Engineer: The target is a sulfurtransferase from Chitinophagaceae: MISLIKQLFGSKTDLEMILKNGAVILDVRTKNEYDAGHIQHSRHVPLDIIRQQLNQLKKLNKPIITVCRSGSRSAIAKSLLQNAGIEAYNGGSWITFKNKYGIK

The starting nanobody, numbered sequentially along its chain: QVQLQESGGGLVQPGGSLRLSCAASGSLGNILYIGWYRQDPGKGRELVALILGKSFLLYAGSVKGRFTISRDNAKNTVYLEMSSLKPEDTAVYYCNADVFRSGDDETDFWGQGTQVTVSS

Modelled complex:
């Protein structure tokens, strides 16, 4: 049953609808990386401190899309958020994500 | 500056066990994380298990309870003990480490990968 569902809907998540429904974009890169350029209105929480911010992020009561430079840090962040009971998705590279979804 | 070399992959029957090793050359003292990702052909790399900071362990849900990550700091080596292996665990397993550098620049390193195949 689960295998058939994956075949019908694929394993990739289209984040367009999640964004339109008010998801928070969470940039988990370093401060220097974020200051050098980032998605407008994204929230910044570097990966090394994200565990101390889980309660605050949970209180947003919104889906969270994690982004980073290449996708590795954002995958880790997504897993940390999900383990804390937060609906989270790995958005991957912030530049690729920004360009794919036409956001500023 | 850091080089990562995986070993321990192979062919194993369903239900079997393997131990992967990732030997690091260079200092691991300022590690953000070190651990394992895996990749099926034509797909992106997915997180398997890692050590965040000094001792926080993070596992993908699909491997929790079956895989155990550990580190031997004296040998600069990280291990992935895999048990109850399933065909779905078939993948190339990559060791990955990310270290803090002075000035907040991120630097990460990848090994070349080791194949794990779970098949009758």
């Amino acid at each position: 049953m689960i295998s058939l569902i994956k075949q019908l809907f694929g394993s990739k998540t289209d984040l367009e609808m999640i964004l339109k429904n008010g998801a928070v974009i969470l940039d988990v890169r370093t401060k220097n990386e974020y200051d050098a350029g980032h998605i407008q209105h994204s929230r910044h929480v570097p990966l090394d401190i994200i565990r101390q911010q889980l309660n605050q992020l949970k209180k947003l009561n919104k889906p969270i899309i994690t982004v980073c430079r290449s996708g590795s840090r954002s995958a880790i962040a997504k897993s940390l958020l999900q383990n804390a009971g937060i609906e989270a998705y790995n958005g991957g590279s912030w530049i690729t994500f920004k360009n794919k979804y036409g956001i500023k | 500056q850091v080089q990562l070399q995986e070993s321990g992959g192979g062919l194993v029957q369903p239900g079997g066990s393997l131990r992967l090793s990732c030997a690091a050359s260079g200092s691991l003292g300022n590690i953000l994380y070190i651990g394992w990702y895996r990749q099926d052909p034509g797909k992106g790399r997915e997180l398997v298990a890692l050590i965040l900071g000094k001792s926080f362990l993070l596992y993908a849900g699909s491997v929790k309870g079956r895989f155990t990550i550990s580190r031997d700091n004296a040998k600069n080596t990280v291990y992935l003990e895999m048990s109850s292996l399933k065909p779905e665990d078939t993948a190339v397993y990559y060791c990955n480490a990310d270290v803090f550098r002075s000035g907040d620049d991120e630097t990460d390193f990848w090994g070349q990968g080791t194949q794990v195949t779970v098949s009758s």

Analyst: Every structure and outcome here is computed rather than measured.

Engineer: How would binding shift with L28I/K54D/D104G? Binder Leu28 and Lys54 have no steady contact, while Asp104 in CDR3 lies against target Asn32 and hydrogen-bonds through its backbone to Thr30.

Analyst: It would likely weaken sharply. The mutant has no reliable pose. Glycine may loosen CDR3, but the three swaps can't be separated.

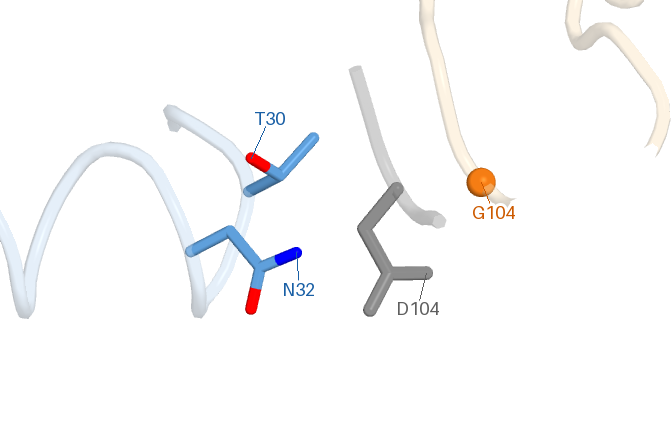
D104G near target Thr30 and Asn32, with old side chains gray, new ones orange and target residues blue. These views use one predicted model apiece and draw its polar contacts as dashes; some don't hold up in repeat predictions, and the text doesn't count them.

Engineer: Give me a call on F56A/D104G/E106Q: keep, cut, or indifferent? Binder Phe56 in CDR2 rests on target Arg51 and Leu80, and Glu106 forms a salt bridge with Arg73, near the like-charged Glu33.

Analyst: Cut; predicted binding worsens, and the placement is uncertain. Losing an aromatic ring, a charge or both could explain it.

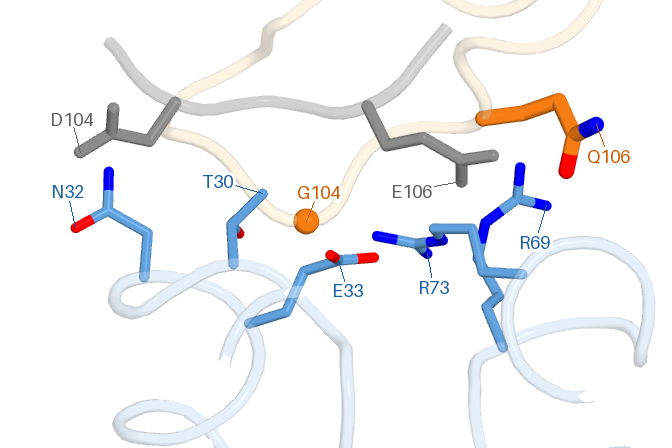
E106Q and D104G near target Thr30, Asn32, Glu33, Arg69 and Arg73.

Engineer: Can L32I/E106D out-bind the starting design? Binder Leu32 in CDR1 nestles against target Leu47, Asp48 and Arg73, Glu106's partner.

Analyst: No, it is predicted to fall far short, without a dependable pose. Isoleucine's early branch may fit poorly, or aspartate may lack reach.

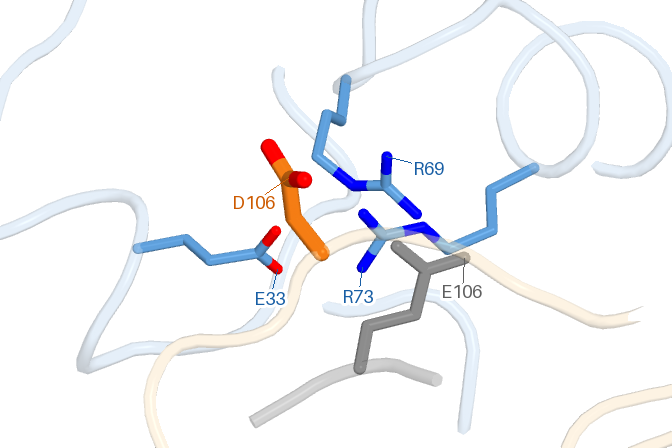
E106D near target Glu33, Arg69 and Arg73.

Engineer: What would F100I/D105Y do? In the binder's CDR3, Phe100 leans on target Asp48, and Asp105 has no lasting partner.

Analyst: Binding would probably not shift. Ile100 still meets Asp48, so that contact seems not to need a ring, and Tyr105 only grazes target Glu33.

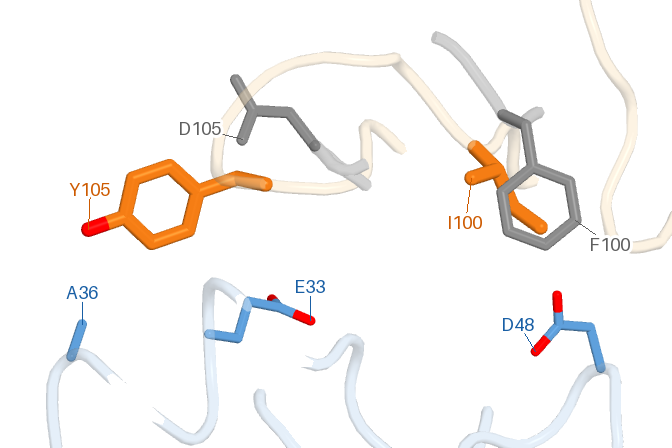
D105Y and F100I near target Glu33, Ala36 and Asp48.

Engineer: Your call on L50V/G53Y/E106D? In CDR2, binder Leu50 sits on target Ile76 and Gly53 makes no steady contact. Glu106 still pairs with Arg73.

Analyst: Keep; predicted binding improves, making this the current lead. Val50 stays on Ile76, while Tyr53 lies against target Asp48 and hydrogen-bonds to the backbone there and at Leu47. Asp106 trades the salt bridge for contact with Arg69. Tyrosine filling unused space is a plausible cause, though it isn't isolated. E106D being acceptable here also casts suspicion on L32I earlier.

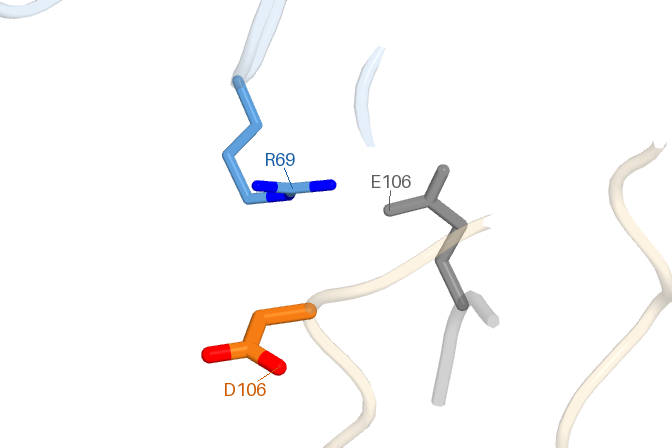
E106D beside target Arg69.

Engineer: Can Y33L beat the current lead? Binder Tyr33 in CDR1 presses on target Arg73 and Ile76.

Analyst: No, it is expected to bind far less well, and no convincing pose emerges. This swap stands alone, and leucine probably can't replace the broad, flat ring across those residues.

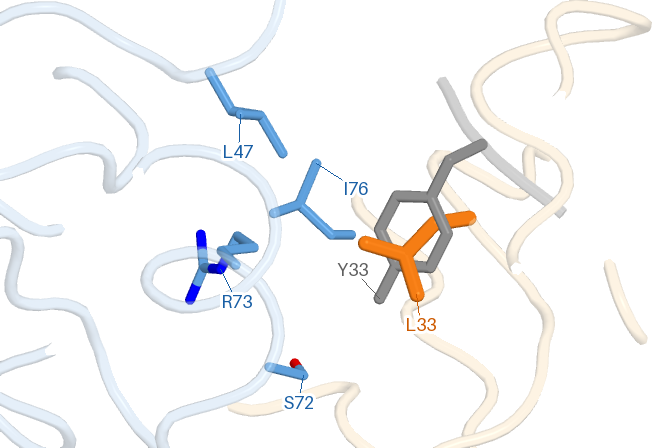
Y33L near target Leu47, Ser72, Arg73 and Ile76.

Engineer: How would binding respond to V50I/F56V/F100P? Binder Val50 touches target Ile76, Phe56 covers Arg51 and Leu80, and Phe100 meets Asp48.

Analyst: It would likely weaken greatly, with no trustworthy placement. Valine covers less than phenylalanine, proline could distort CDR3, and isoleucine adds bulk; any could contribute.

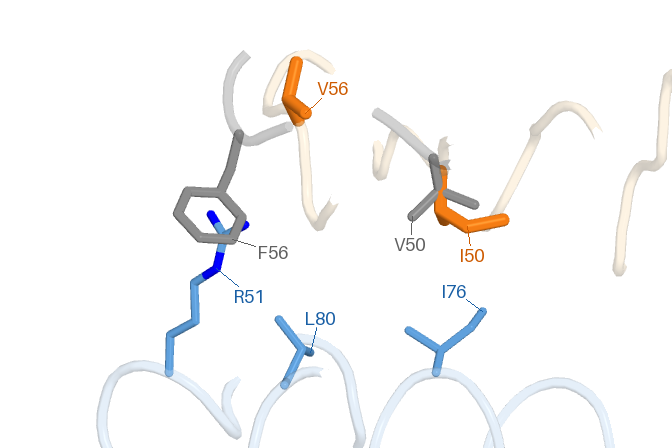
F56V and V50I near target Arg51, Ile76 and Leu80.

Engineer: Keep or cut L32T/Y59R? Binder Leu32 contacts target Leu47 and Asp48, while Tyr59 in CDR2 just brushes Ser79 and Asn83.

Analyst: Cut; predicted binding worsens badly, leaving the pose unresolved. Threonine, like isoleucine, branches next to the backbone, so position 32 may need leucine's shape, though neither swap comes alone.

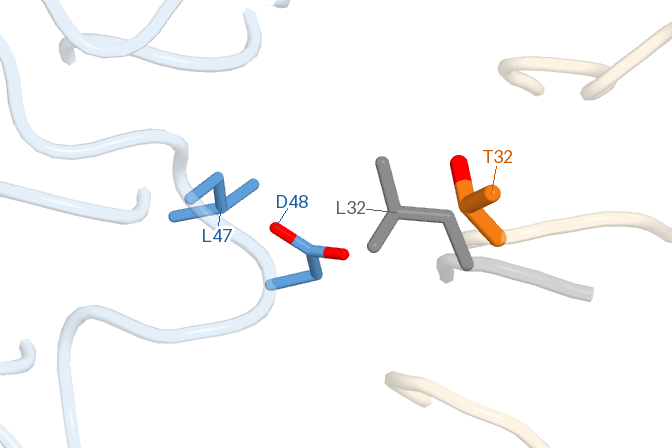
L32T near target Leu47 and Asp48.

Engineer: Can L52M/Y59R out-bind the current lead? Binder Leu52 in CDR2 rests on target Leu47, and Tyr59 is at the rim.

Analyst: No, the prediction is a tie. Flexible, nonpolar Met52 reaches target Leu47, Ile76 and Leu80, and binder Asp106 gains a salt bridge to Arg73 but nears Glu33. Arg59 skims Ser79 and seems tolerated, pointing to L32T as the previous mutant's problem.

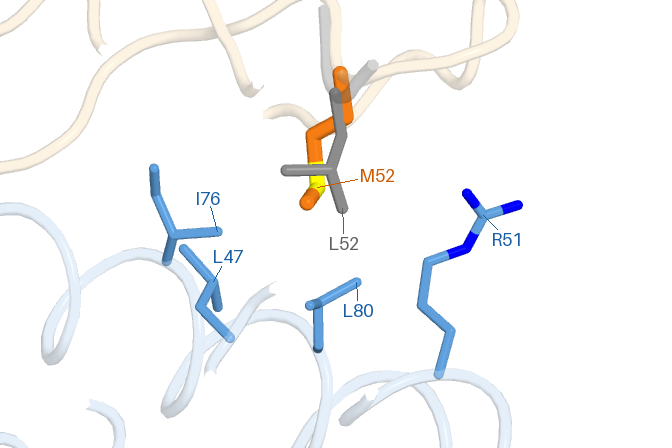
L52M near target Leu47, Arg51, Ile76 and Leu80.

Engineer: What happens with D98T? Binder Asp98 in CDR3 only lightly touches target Arg73.

Analyst: Binding would likely weaken. Thr98 has no steady contact. So small a lost touch explains little, but the acid may attract Arg73 at a distance or help shape the loop.

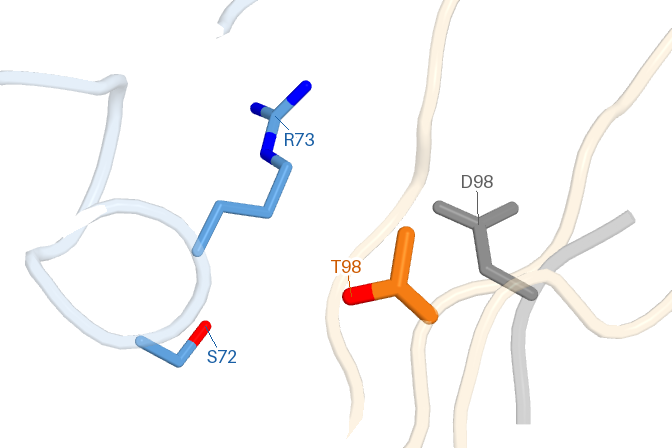
D98T near target Ser72 and Arg73.

Engineer: Give me a call on D105Y/T107I. In CDR3, binder Asp105 grazes target Glu33, and Thr107 grazes Arg69.

Analyst: Keep; computed binding improves, and this becomes the current lead. Tyr105 settles against target Asn32 and Glu33, while Ile107 has no steady partner. The backbones of binder Gly103 and Asp104 regain hydrogen bonds to Asn32 and Thr30, though Asp106 nears Glu33. Replacing an acid beside Glu33 with a ring may help, but D105Y brought no gain alongside F100I, so context or T107I may matter.

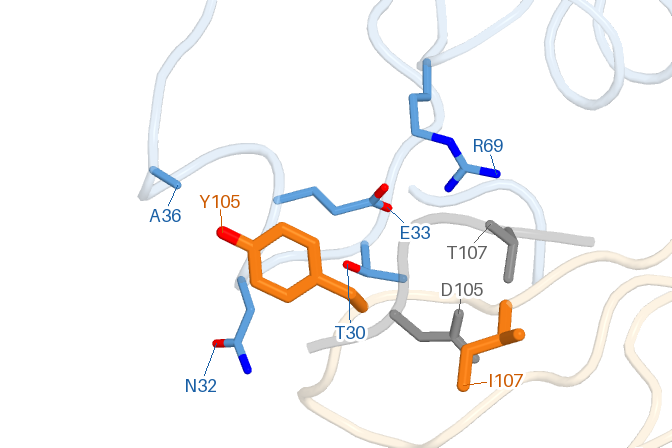
D105Y and T107I near target Thr30, Asn32, Glu33, Ala36 and Arg69.

Engineer: Can F56Y outdo that? Binder Phe56 lies across target Arg51 and Leu80.

Analyst: No, it is predicted to tie. Tyr56 keeps both contacts, suggesting the ring does the work and the hydroxyl adds little.

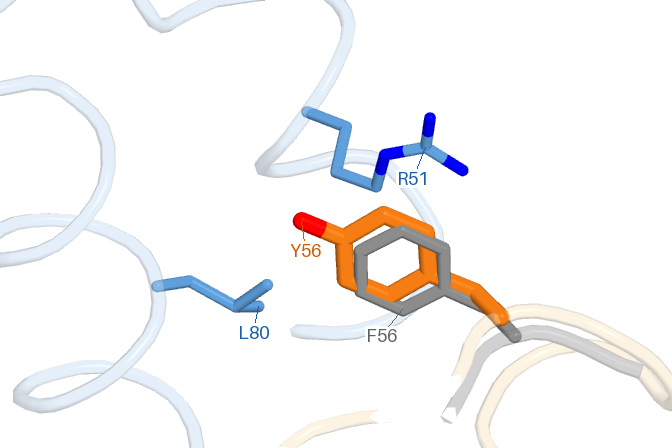
F56Y beside target Arg51 and Leu80.

Engineer: How would binding shift with L52D/Y59R? Binder Leu52 now sits on target Ile76 and Leu80, and Tyr59 brushes Ser79.

Analyst: It would likely weaken drastically, with no credible pose. Since Arg59 is tolerated alongside methionine, the likelier cause is Asp52 putting a charge against a greasy patch.

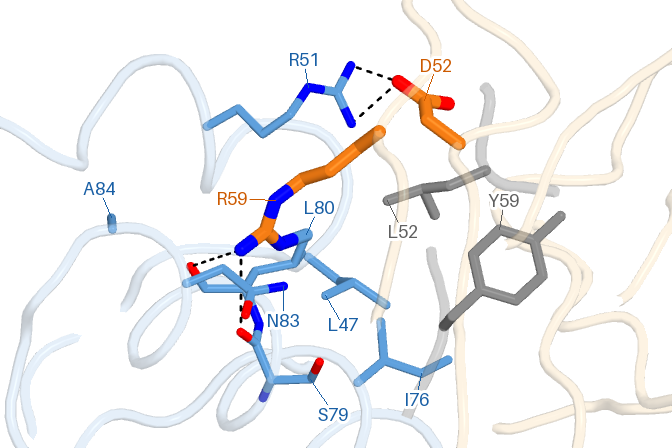
L52D and Y59R near target Leu47, Arg51, Ile76, Ser79, Leu80 and Asn83.

Engineer: Your verdict on Y33L/F56Q/L58W? Binder Tyr33 touches target Ile76, Phe56 covers Arg51 and Leu80, and Leu58 in CDR2 spans Ile76, Ser79 and Leu80.

Analyst: Cut; predicted binding falls steeply, and the placement is unreliable. Y33L does that alone, so we learn little about the other swaps.

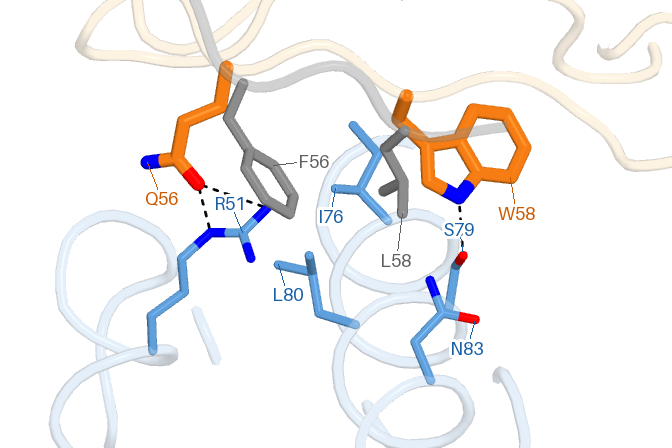
L58W and F56Q near target Arg51, Ile76, Ser79, Leu80 and Asn83.

Engineer: Can K54D out-bind the current lead? Binder Lys54 in CDR2 has no steady contact.

Analyst: Yes, it is predicted to, and it becomes the current lead. Asp54 forms a salt bridge with target Arg51, which apparently outweighs binder Tyr53 losing its hydrogen bond to target Leu47. The first mutant also carries K54D, so its trouble probably lies in the other swaps or its different background.

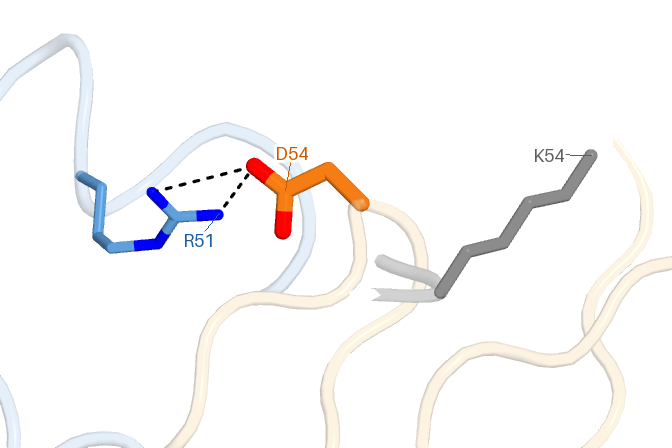
K54D beside target Arg51.

Engineer: What would F56S/L58R/Y59N do? Binder Phe56 leans on target Arg51, Leu58 covers Ile76, Ser79 and Leu80, and Tyr59 skims Ser79 and Asn83.

Analyst: Binding would likely weaken greatly. Ser56 hydrogen-bonds to Arg51. Arg58 hydrogen-bonds to Ser79 and touches Leu80 and Asn83, but leaves Ile76, while Asn59 grazes Ser79. New polar bonds seem a poor trade for nonpolar cover here.

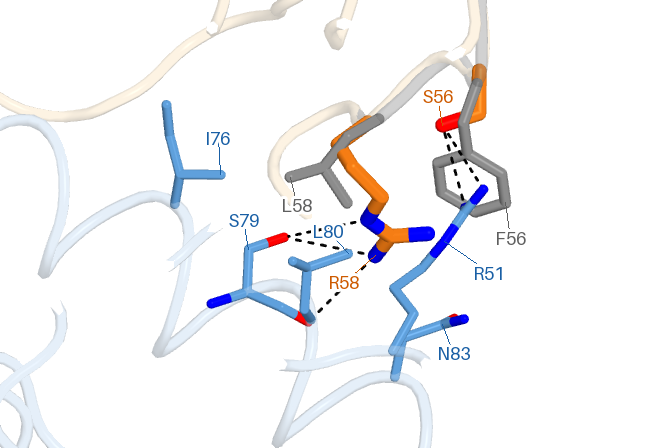
L58R and F56S near target Arg51, Ile76, Ser79, Leu80 and Asn83.

Engineer: Keep, cut, or indifferent on N30G/F56Y/D104G? Binder Asn30 in CDR1 has no steady partner, Phe56 meets target Arg51, and Asp104 hydrogen-bonds to Asn32 and, through its backbone, Thr30.

Analyst: Indifferent; predicted binding is flat. Gly30 stays out of contact, Tyr56 touches Arg51 and Leu80, and Gly104 keeps the backbone bond to Thr30. Asp104's side chain looks dispensable here.

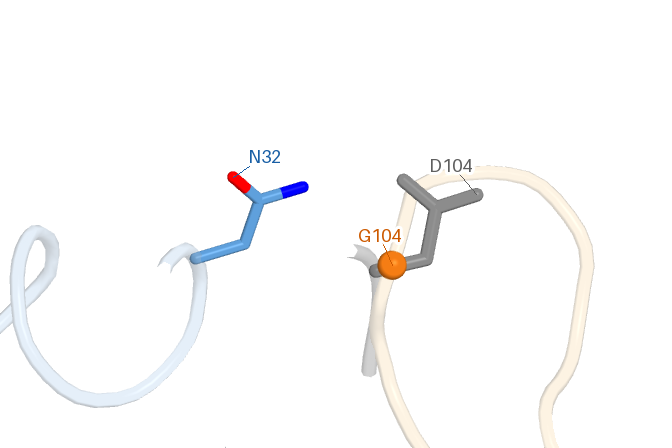
D104G beside target Asn32.

Engineer: Can D54K/D104S beat the current lead? Binder Asp54 pairs with target Arg51, and Asp104 bonds to Thr30 and Asn32.

Analyst: No, it is predicted to fall short. Ser104 keeps the Thr30 bond, but Lys54 finds no partner. Since glycine is tolerated at 104, the lost salt bridge is the likelier cause.

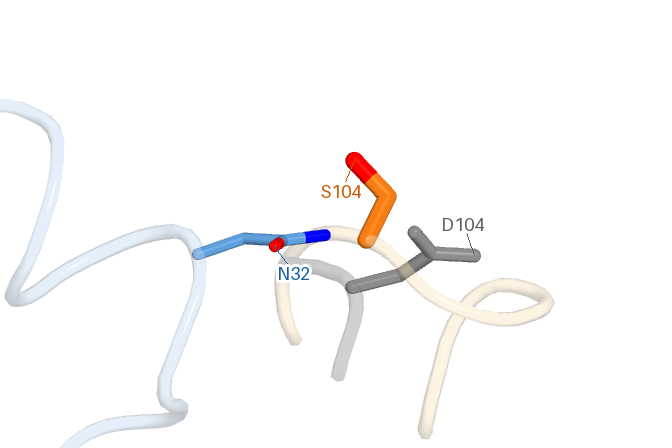
D104S beside target Asn32.

Engineer: How would binding shift with G103Q/D106H? Binder Gly103's backbone bonds to target Asn32, and Asp106 forms salt bridges with Arg69 and Arg73, close to Glu33.

Analyst: It would probably not shift. Gln103 loses its contact, and binder Tyr105 leaves Asn32. His106 lies against Thr30 and Arg73 and hydrogen-bonds to the latter. Those contacts, and less repulsion from Glu33, may offset the losses.

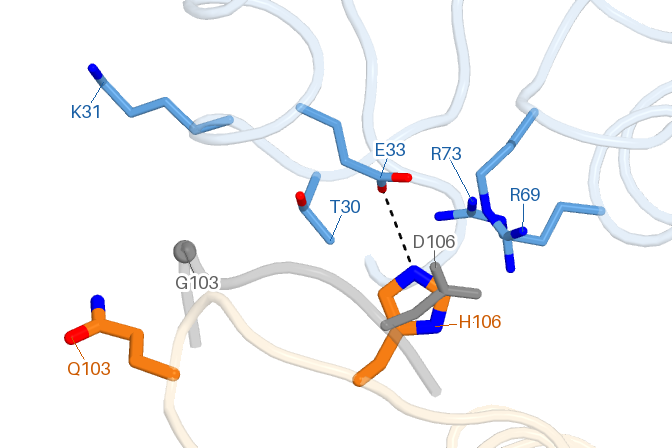
D106H and G103Q near target Thr30, Lys31, Glu33, Arg69 and Arg73.

Engineer: Which design comes out best overall?

Analyst: The one carrying L50V/G53Y/K54D/D105Y/E106D/T107I, predicted to bind far better than the start, with a confidently modelled interface: QVQLQESGGGLVQPGGSLRLSCAASGSLGNILYIGWYRQDPGKGRELVAVILYDSFLLYAGSVKGRFTISRDNAKNTVYLEMSSLKPEDTAVYYCNADVFRSGDYDIDFWGQGTQVTVSS

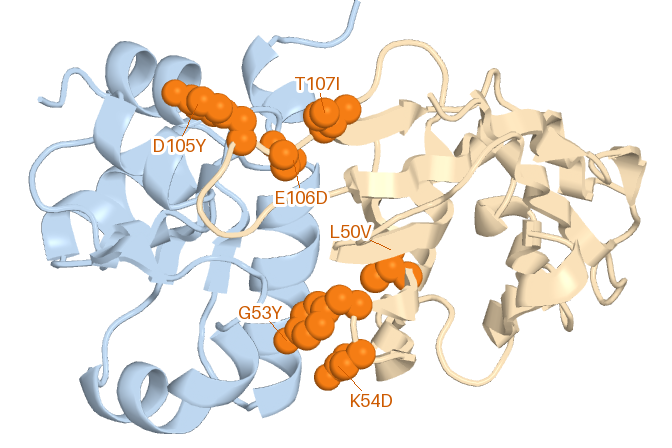
The final complex, target pale blue and binder pale orange, with side chains that differ from the start as orange spheres.

Engineer: What does this target want from a binder?

Analyst: The predictions favor nonpolar cover over target Leu47, Ile76 and Leu80. On the binder, that means Leu32, Tyr33, Val50, leucine or methionine at 52, an aromatic ring at 56, and Leu58. Framework Tyr37 and the binder's own Leu47 also make contact, though neither is varied.

Around that patch, they favor acids near the target's arginines: binder Asp54 for Arg51, Asp98 near Arg73, and the untested Asp108 for Arg69. Position 106 seems to accept aspartate or histidine. Binder Tyr53 against target Asp48 and Tyr105 against Asn32 and Glu33 each arrive in a mutant with a predicted gain, while side chains at 59 and 104 look less important.

The clearest things to avoid are leucine at 33, threonine at 98 and lysine at 54. Combined swaps also argue against isoleucine or threonine at 32, an acid at 52, and small or polar replacements for Phe56 and Leu58.